Reading the interface between a minibinder and a TPR repeat protein

The starting design is a helical minibinder of 66 residues that lays its third helix across the helices of its target, a TPR repeat protein. The binder's first helix also reaches the target, at one end of the interface.

Target sequence: MHTLNTSSLRRCLSVLVLAGAPLGTAWAGYDDGVVAYQRGRHDVALKEFADAAARGDARAQRSLGLMHERGEGVPRDPAQAAECYRKAIAQGLASAQYNLAFVTQAPQSGAPVAVHLATSRP

Starting binder sequence: SFQERLERAKRFGGDAPEEIKAEFAKRVDELKKVVDVNGEDAPQKLYETFNKALFVAEVRMARRRR

This is the structural model for those sequences.
């Protein structure tokens, strides 16, 4: 039984995966968003981070939150940023707790002074 | 206080790779030399430093994986 040897099959499968990969892979991965963001391509970075976040990448979720917080590629929206940070935390990215605490402590227009976000670790 | 905020940032970055933690520590040392730690802008500067250290390390890791 000689189908394909592992070397040839791996190369063919790699090409096939690139050409027809199922949705939800790391294909449009977080790393592509990071590089695009580093290069100042906020429109590309936003798309890559949004795609990766939709697939559950907590680091992408945090990065998307930062872009909303700063108004990079999208209008500035601290409330949306907070929501992104909460999702990142729920997926186990503890560093996003610092981002959440900061963005919810900062006054928004008309925001109550008594909004206390207890960090998960006071 | 600035020290309290620094300890929180270190704790929240605790799941980060050692490269990120080292970058953050280096940048905090530099920050203390130029920022009044009792000033009203110190929390914002520390926050920016935290995010910068994470970003720098993420760029390095992304380029290694590509």
């Amino acid at each position: 039984m000689h189908t394909l040897n592992t070397s040839s099959l791996r190369r063919c499968l790699s090409v096939l995966v690139l050409a027809g990969a199922p949705l939800g892979t790391a294909w449009a991965g977080y790393d592509d968003g990071v590089v695009a963001y580093q290069r100042g391509r906020h429109d590309v970075a936003l798309k890559e981070f949004a795609d990766a976040a939709a697939r559950g990448d907590a680091r992408a979720q945090r990065s998307l939150g930062l872009m909303h917080e700063r108004g990079e590629g999208v209008p500035r929206d601290p409330a949306q940023a907070a929501e992104c940070y909460r999702k990142a935390i729920a997926q186990g990215l503890a560093s996003a707790q610092y981002n959440l605490a900061f963005v919810t402590q900062a006054p928004q227009s008309g925001a109550p002074v008594a909004v206390h976000l207890a960090t998960s670790r006071p | 206080s600035f020290q309290e905020r620094l300890e929180r940032a270190k704790r929240f970055g605790g799941d980060a790779p050692e490269e990120i933690k080292a970058e953050f520590a280096k940048r905090v040392d530099e920050l203390k030399k130029v920022v009044d730690v009792n000033g009203e802008d110190a929390p914002q500067k520390l926050y920016e430093t935290f995010n910068k250290a994470l970003f720098v390390a993420e760029v390095r890791m992304a380029r290694r994986r590509r």

The early turns of the third helix sit by target Y98, N99 and F102, its middle passes target R62 and L66, and its end meets the target stretch from Y30 to R39. All structures and binding outcomes here are computed predictions, and none has been measured in an experiment.

Is the L46F variant a stronger binder than the starting design? No, it is predicted to be weaker. Binder L46, early in the third helix, only grazes target Y98. With phenylalanine there, the binder cannot be placed reliably on the target. The rigid ring may fit this edge less well than leucine, but there are no new contacts to confirm that.

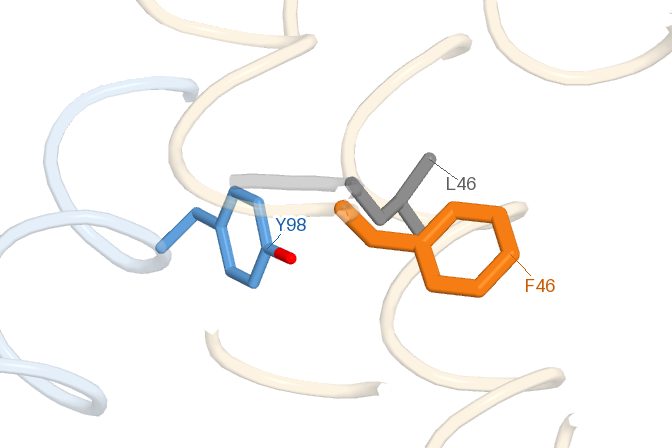
L46F beside target Y98, with the old side chain in gray, the new one in orange and the target in blue. Here and below, any dashes link polar atoms that lie close in one sampled model; the text goes by what most predictions agree on, which may be fewer bonds.

Suppose F12L is introduced into the binder: what happens to its binding? It is expected to weaken greatly. Binder F12, in the first helix, rests against target Q97 and Y98 and forms a backbone-to-backbone hydrogen bond with target S95. The variant has no dependable pose. Leucine offers the same backbone groups, so the loss probably comes from removing the broad aromatic surface.

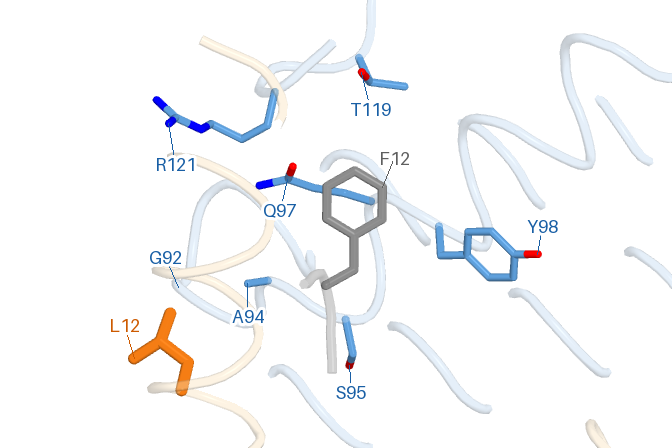
F12L laid onto the earlier pose, near target S95, Q97 and Y98.

How does R8F change the binder's engagement with the target? It leaves predicted engagement about the same. Binder R8, in the first helix, has no lasting contact, whereas phenylalanine lies against target Y98 and A101. Meanwhile, binder D15 loses its hydrogen bond to the backbone of target A94, and binder E58 comes off target V34. The gains and losses may cancel.

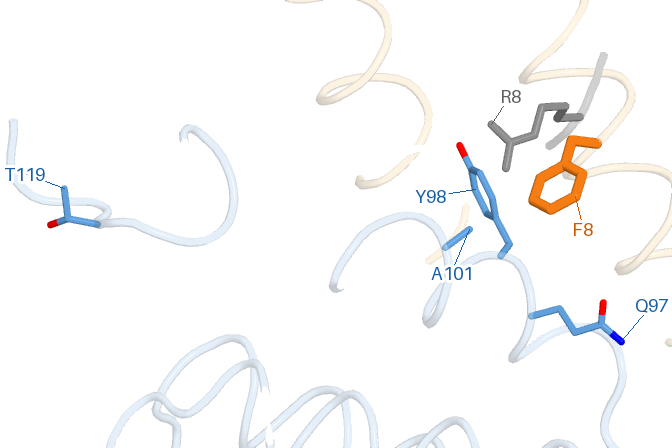
R8F with target Q97, Y98 and A101.

Does the A62K variant bind more strongly than the starting design? No, its modelled binding is weaker. Binder A62, late in the third helix, tucks its methyl group against target D31 and V34. Lysine could in principle pair with that aspartate, yet no trustworthy pose emerges. A long side chain probably lacks room where the helix approaches so closely.

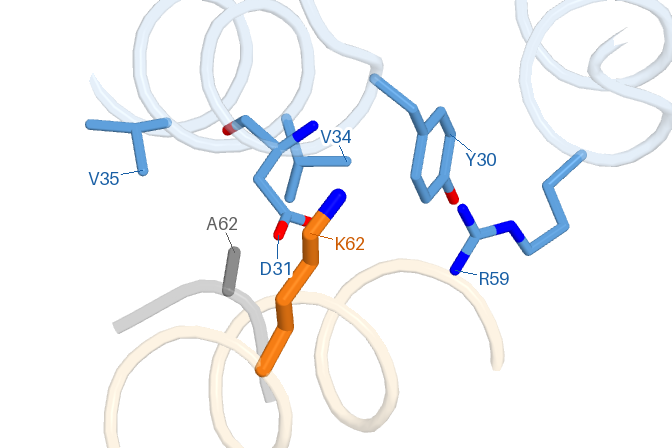
A62K laid onto the earlier pose, near target D31, V34 and R59.

Suppose the binder carries L54I: what happens to binding? It is predicted to improve. In the middle of the third helix, binder L54 only brushes target R62, while isoleucine packs against it. Branching closer to the backbone seems to put nonpolar bulk where the arginine can use it, outweighing the loss of the hydrogen bond from binder D15 to target A94. This becomes the best design so far, and L54I is carried forward.

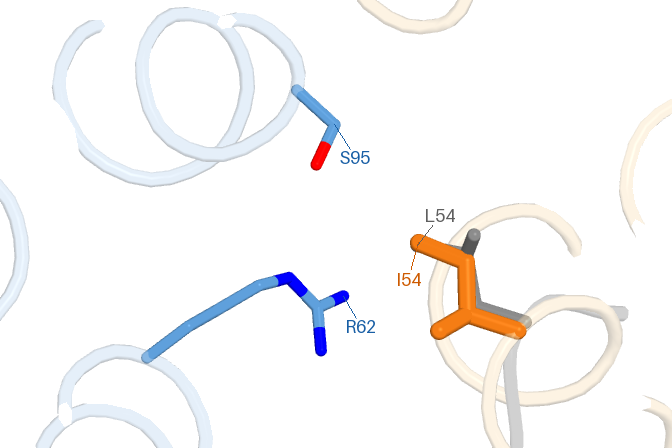
L54I with target R62 and S95.

How does L46Y affect engagement? Computed engagement is about level with the best design so far, so L46 stays. Tyrosine, like leucine, makes only glancing contact with target Y98. The binder shifts, bringing its R65 against target W27 while its F12 loses contact with target S95, Q97 and Y98. Since tyrosine is tolerated, ring size alone cannot explain the L46F result, and the contacts leave the difference unexplained.

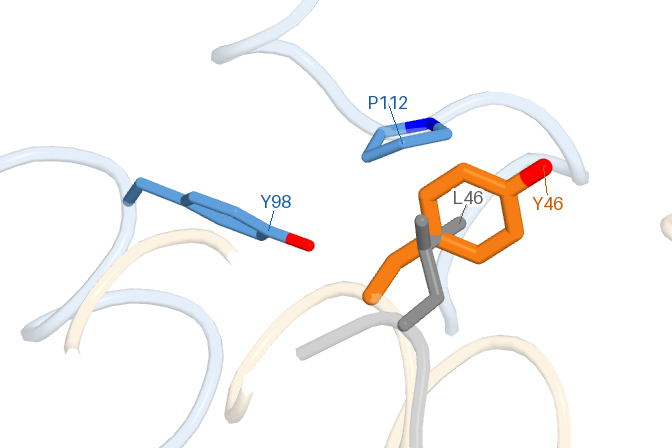
L46Y with target Y98 and P112.

Is the F50E variant a stronger binder than the best design so far? No, it is predicted to be far weaker. Binder F50, in the third helix, covers target S95 and Y98, and with glutamate the complex has no reliable arrangement. The substitution removes aromatic packing and probably forces a charge into a sheltered spot, where shedding water is costly.

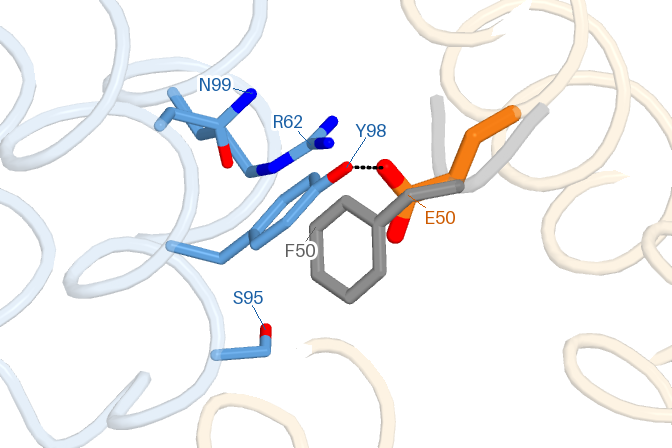
F50E with target R62, S95, Y98 and N99.

If N51Y is introduced, what becomes of binding? It is expected to fall sharply. Binder N51, in the middle of the third helix, hydrogen bonds to target R62 and N99 and touches target L66. The variant cannot be positioned with confidence. Asparagine's compact amide both donates and accepts hydrogen bonds, and tyrosine is probably too long and bulky to serve the same partners.

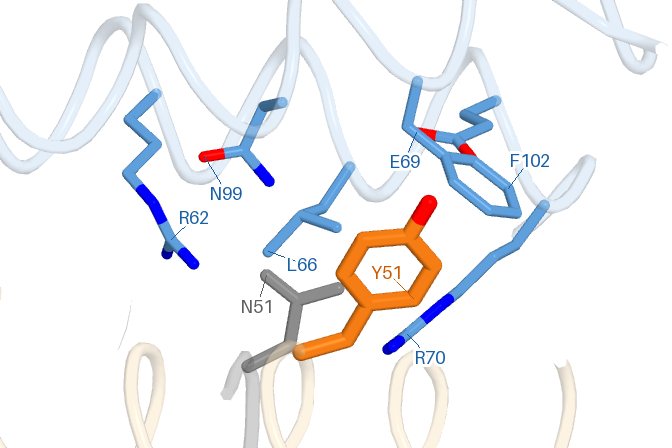
N51Y laid onto the earlier pose, near target R62, L66 and N99.

What does Y47F do to the binder's engagement? It greatly weakens predicted engagement. Binder Y47, in the third helix, nestles among target E69, Y98, N99 and F102, hydrogen bonding to E69 and N99. Phenylalanine lacks only the hydroxyl, yet the variant finds no convincing pose. This suggests that the hydroxyl's bonds help fix the helix in place.

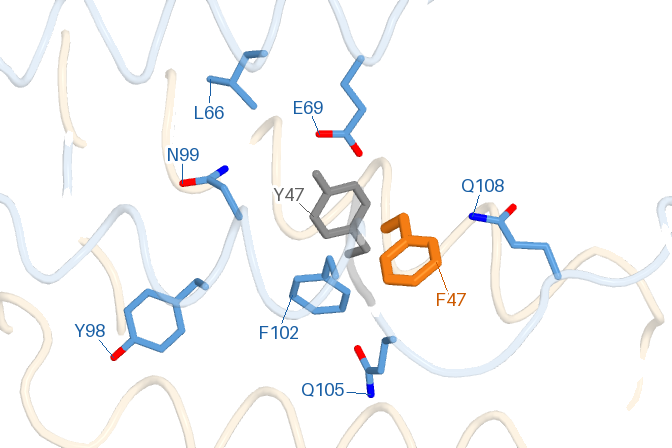
Y47F with target E69, Y98, N99 and F102.

Is the F55L variant stronger than the best design so far? Yes, its predicted binding is far stronger. Binder F55, in the third helix, leans on target Y37 and Q38. Leucine keeps those contacts and adds target V34, while binder V59 gains contact with target V35. The smaller side chain may let the helices settle together more snugly. F55L is carried forward alongside L54I.

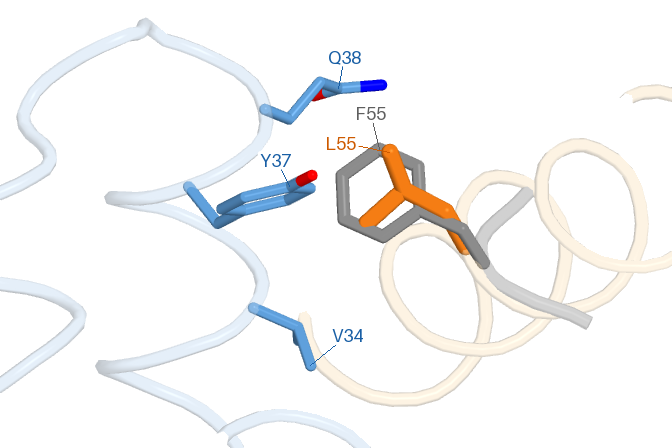
F55L with target V34, Y37 and Q38.

Suppose G13L is added: how does binding respond? It is expected to improve. Binder G13, in the first helix, makes no steady contact, while leucine just reaches target S95 and the pose shifts. So light a touch hardly explains the gain. Leucine favors a helix more than glycine does and may steady the segment holding binder F12. The best design so far now carries G13L/L54I/F55L.

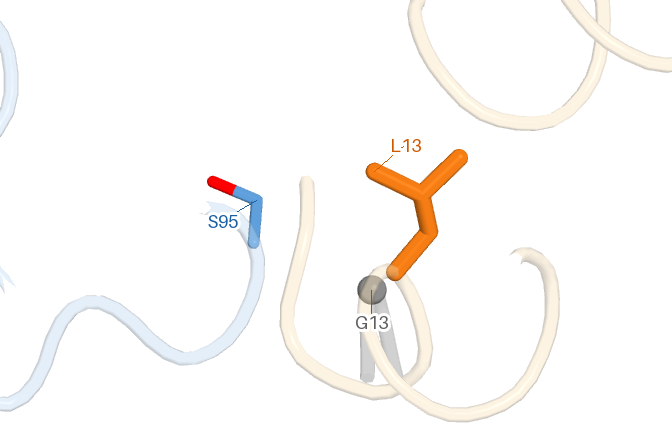
G13L with target S95.

How does R63I alter engagement with the target? Modelled engagement hardly changes, and the substitution is not kept. Binder R63, near the end of the third helix, hydrogen bonds to target Q38 but sits near the like charge of target R39. Isoleucine makes no lasting contact, and the binder shifts. Relief from repulsion may offset the lost bond.

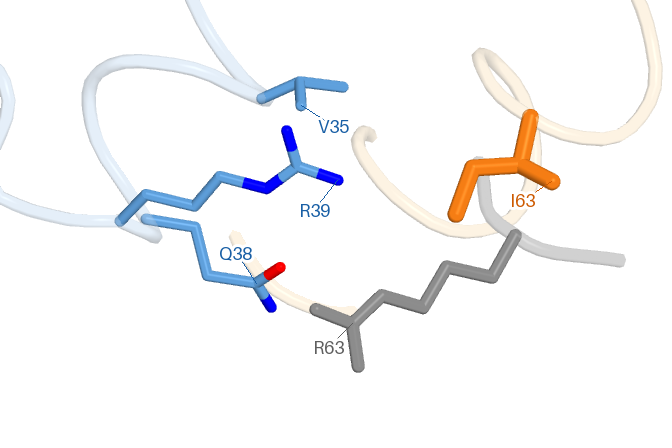
R63I with target V35, Q38 and R39.

Does the N51T variant bind more strongly than the best design so far? No, it is predicted to bind more weakly. Threonine keeps the contact with target L66 and finds a hydrogen bond to target R70, but gives up those to target R62 and N99. Taken with N51Y, this suggests that the position needs asparagine's particular reach and bonding pattern, which a small polar residue only partly replaces.

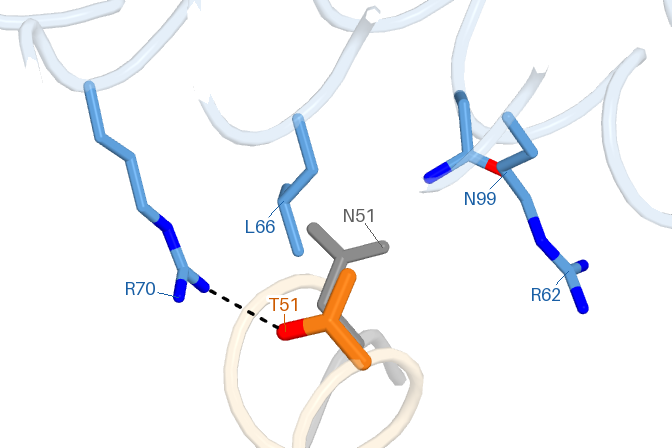
N51T with target R62, L66, R70 and N99.

Suppose the binder takes on A62N: what happens to binding? It is expected to weaken. Asparagine sits against target D31 as alanine does, but neighboring binder R63 loses its hydrogen bond to target Q38. As with lysine, a larger and more polar side chain seems to disturb the close fit at this end of the helix.

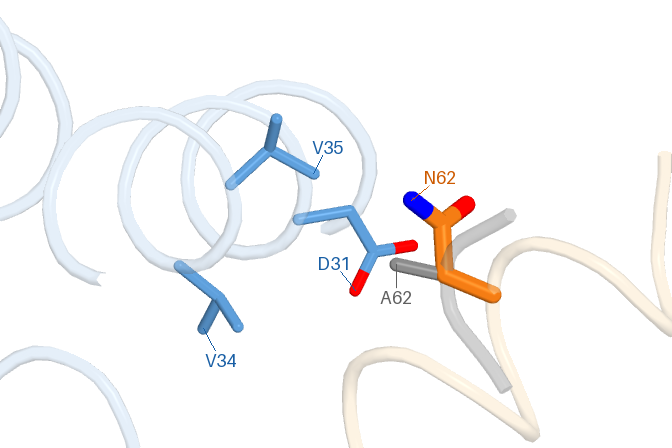
A62N with target D31, V34 and V35.

How does E4Y change engagement? Predicted engagement stays about the same, and E4 is retained. This position lies early in the binder's first helix, where neither glutamate nor tyrosine makes steady contact with the target. The pose shifts, but the side chain is probably too far from the interface for its chemistry to matter much.

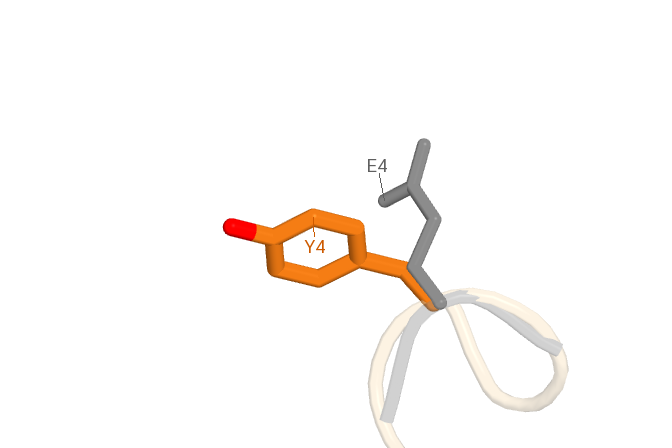
E4Y with the old binder laid onto the new pose and no target residue close enough to draw.

Is L46F, now made on the G13L/L54I/F55L design, a stronger binder than that design? No, it is again predicted to be weaker. Phenylalanine packs against target Y98, which leucine only skims, but binder A9 loses its own contact with Y98. The ring may compete with the first helix for the same surface, so a new contact need not be a net gain.

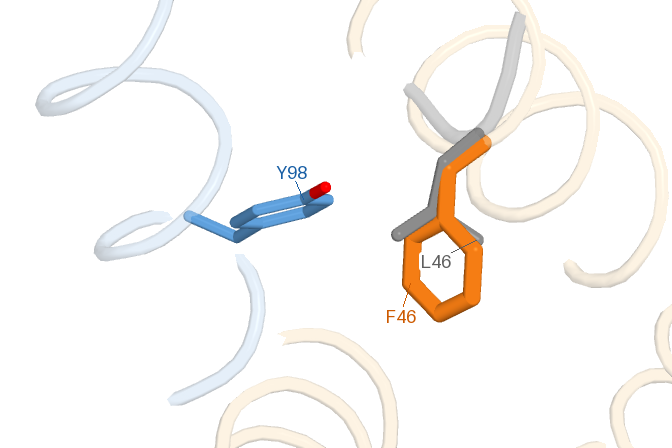
L46F with target Y98.

Suppose Y47F is made on that same design: what happens to binding? It is again expected to weaken greatly. This time the ring still lies among target E69, Y98, N99 and F102, but the hydrogen bonds to E69 and N99 are gone. The pose shifts, and binder Q44 parts from target F102. With the ring's packing preserved, the missing hydroxyl is the likeliest cause.

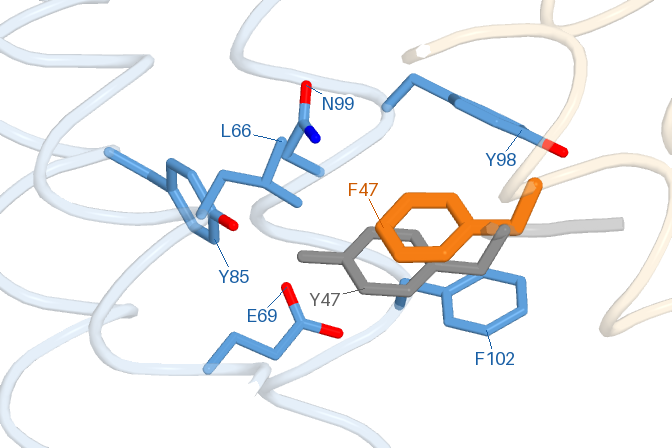
Y47F with target E69, Y85, Y98, N99 and F102.

The best design overall is G13L/L54I/F55L. Its interface is modelled with confidence, and it is predicted to bind far better than the starting design.

Final binder sequence: SFQERLERAKRFLGDAPEEIKAEFAKRVDELKKVVDVNGEDAPQKLYETFNKAILVAEVRMARRRR

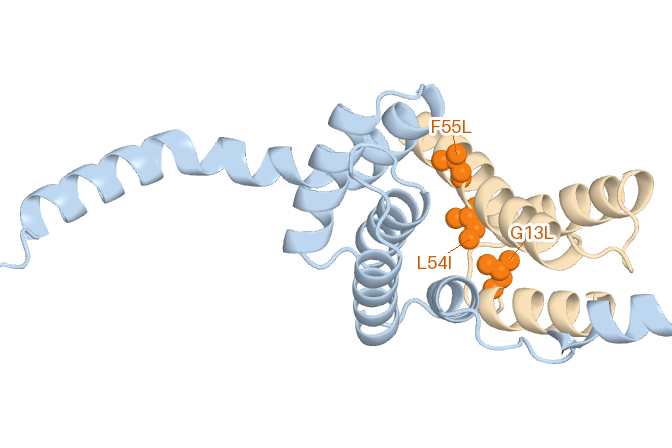
The whole final complex, with the target in pale blue, the binder in pale orange and the G13L/L54I/F55L side chains as orange spheres.

Against this target, the predictions favor a precise polar center flanked by aromatic packing. At the center, binder position 47 needs tyrosine to hydrogen bond with target E69 and N99, and position 51 does best with asparagine bridging target R62 and N99. Phenylalanines at binder positions 12 and 50 cover the target surface around S95 and Y98.

Farther along the third helix, the predictions favor modest nonpolar side chains: isoleucine at 54 against target R62, leucine at 55 against target Y37, and alanine at 62 against target D31. In the first helix, leucine is preferred to glycine at 13. In the final model, binder E58, R65 and R66 also form salt bridges with target R59, D31 and D32, respectively, though no substitution tests their worth.

The changes to avoid, judging by predicted binding, are removing the hydroxyl at binder position 47, replacing the amide at 51, trading the ring for leucine at 12 or for a negative charge at 50, putting a larger polar residue at 62, and placing phenylalanine at 46. The more hydrophobic residues tried at peripheral positions 4, 8 and 63 bring no predicted benefit.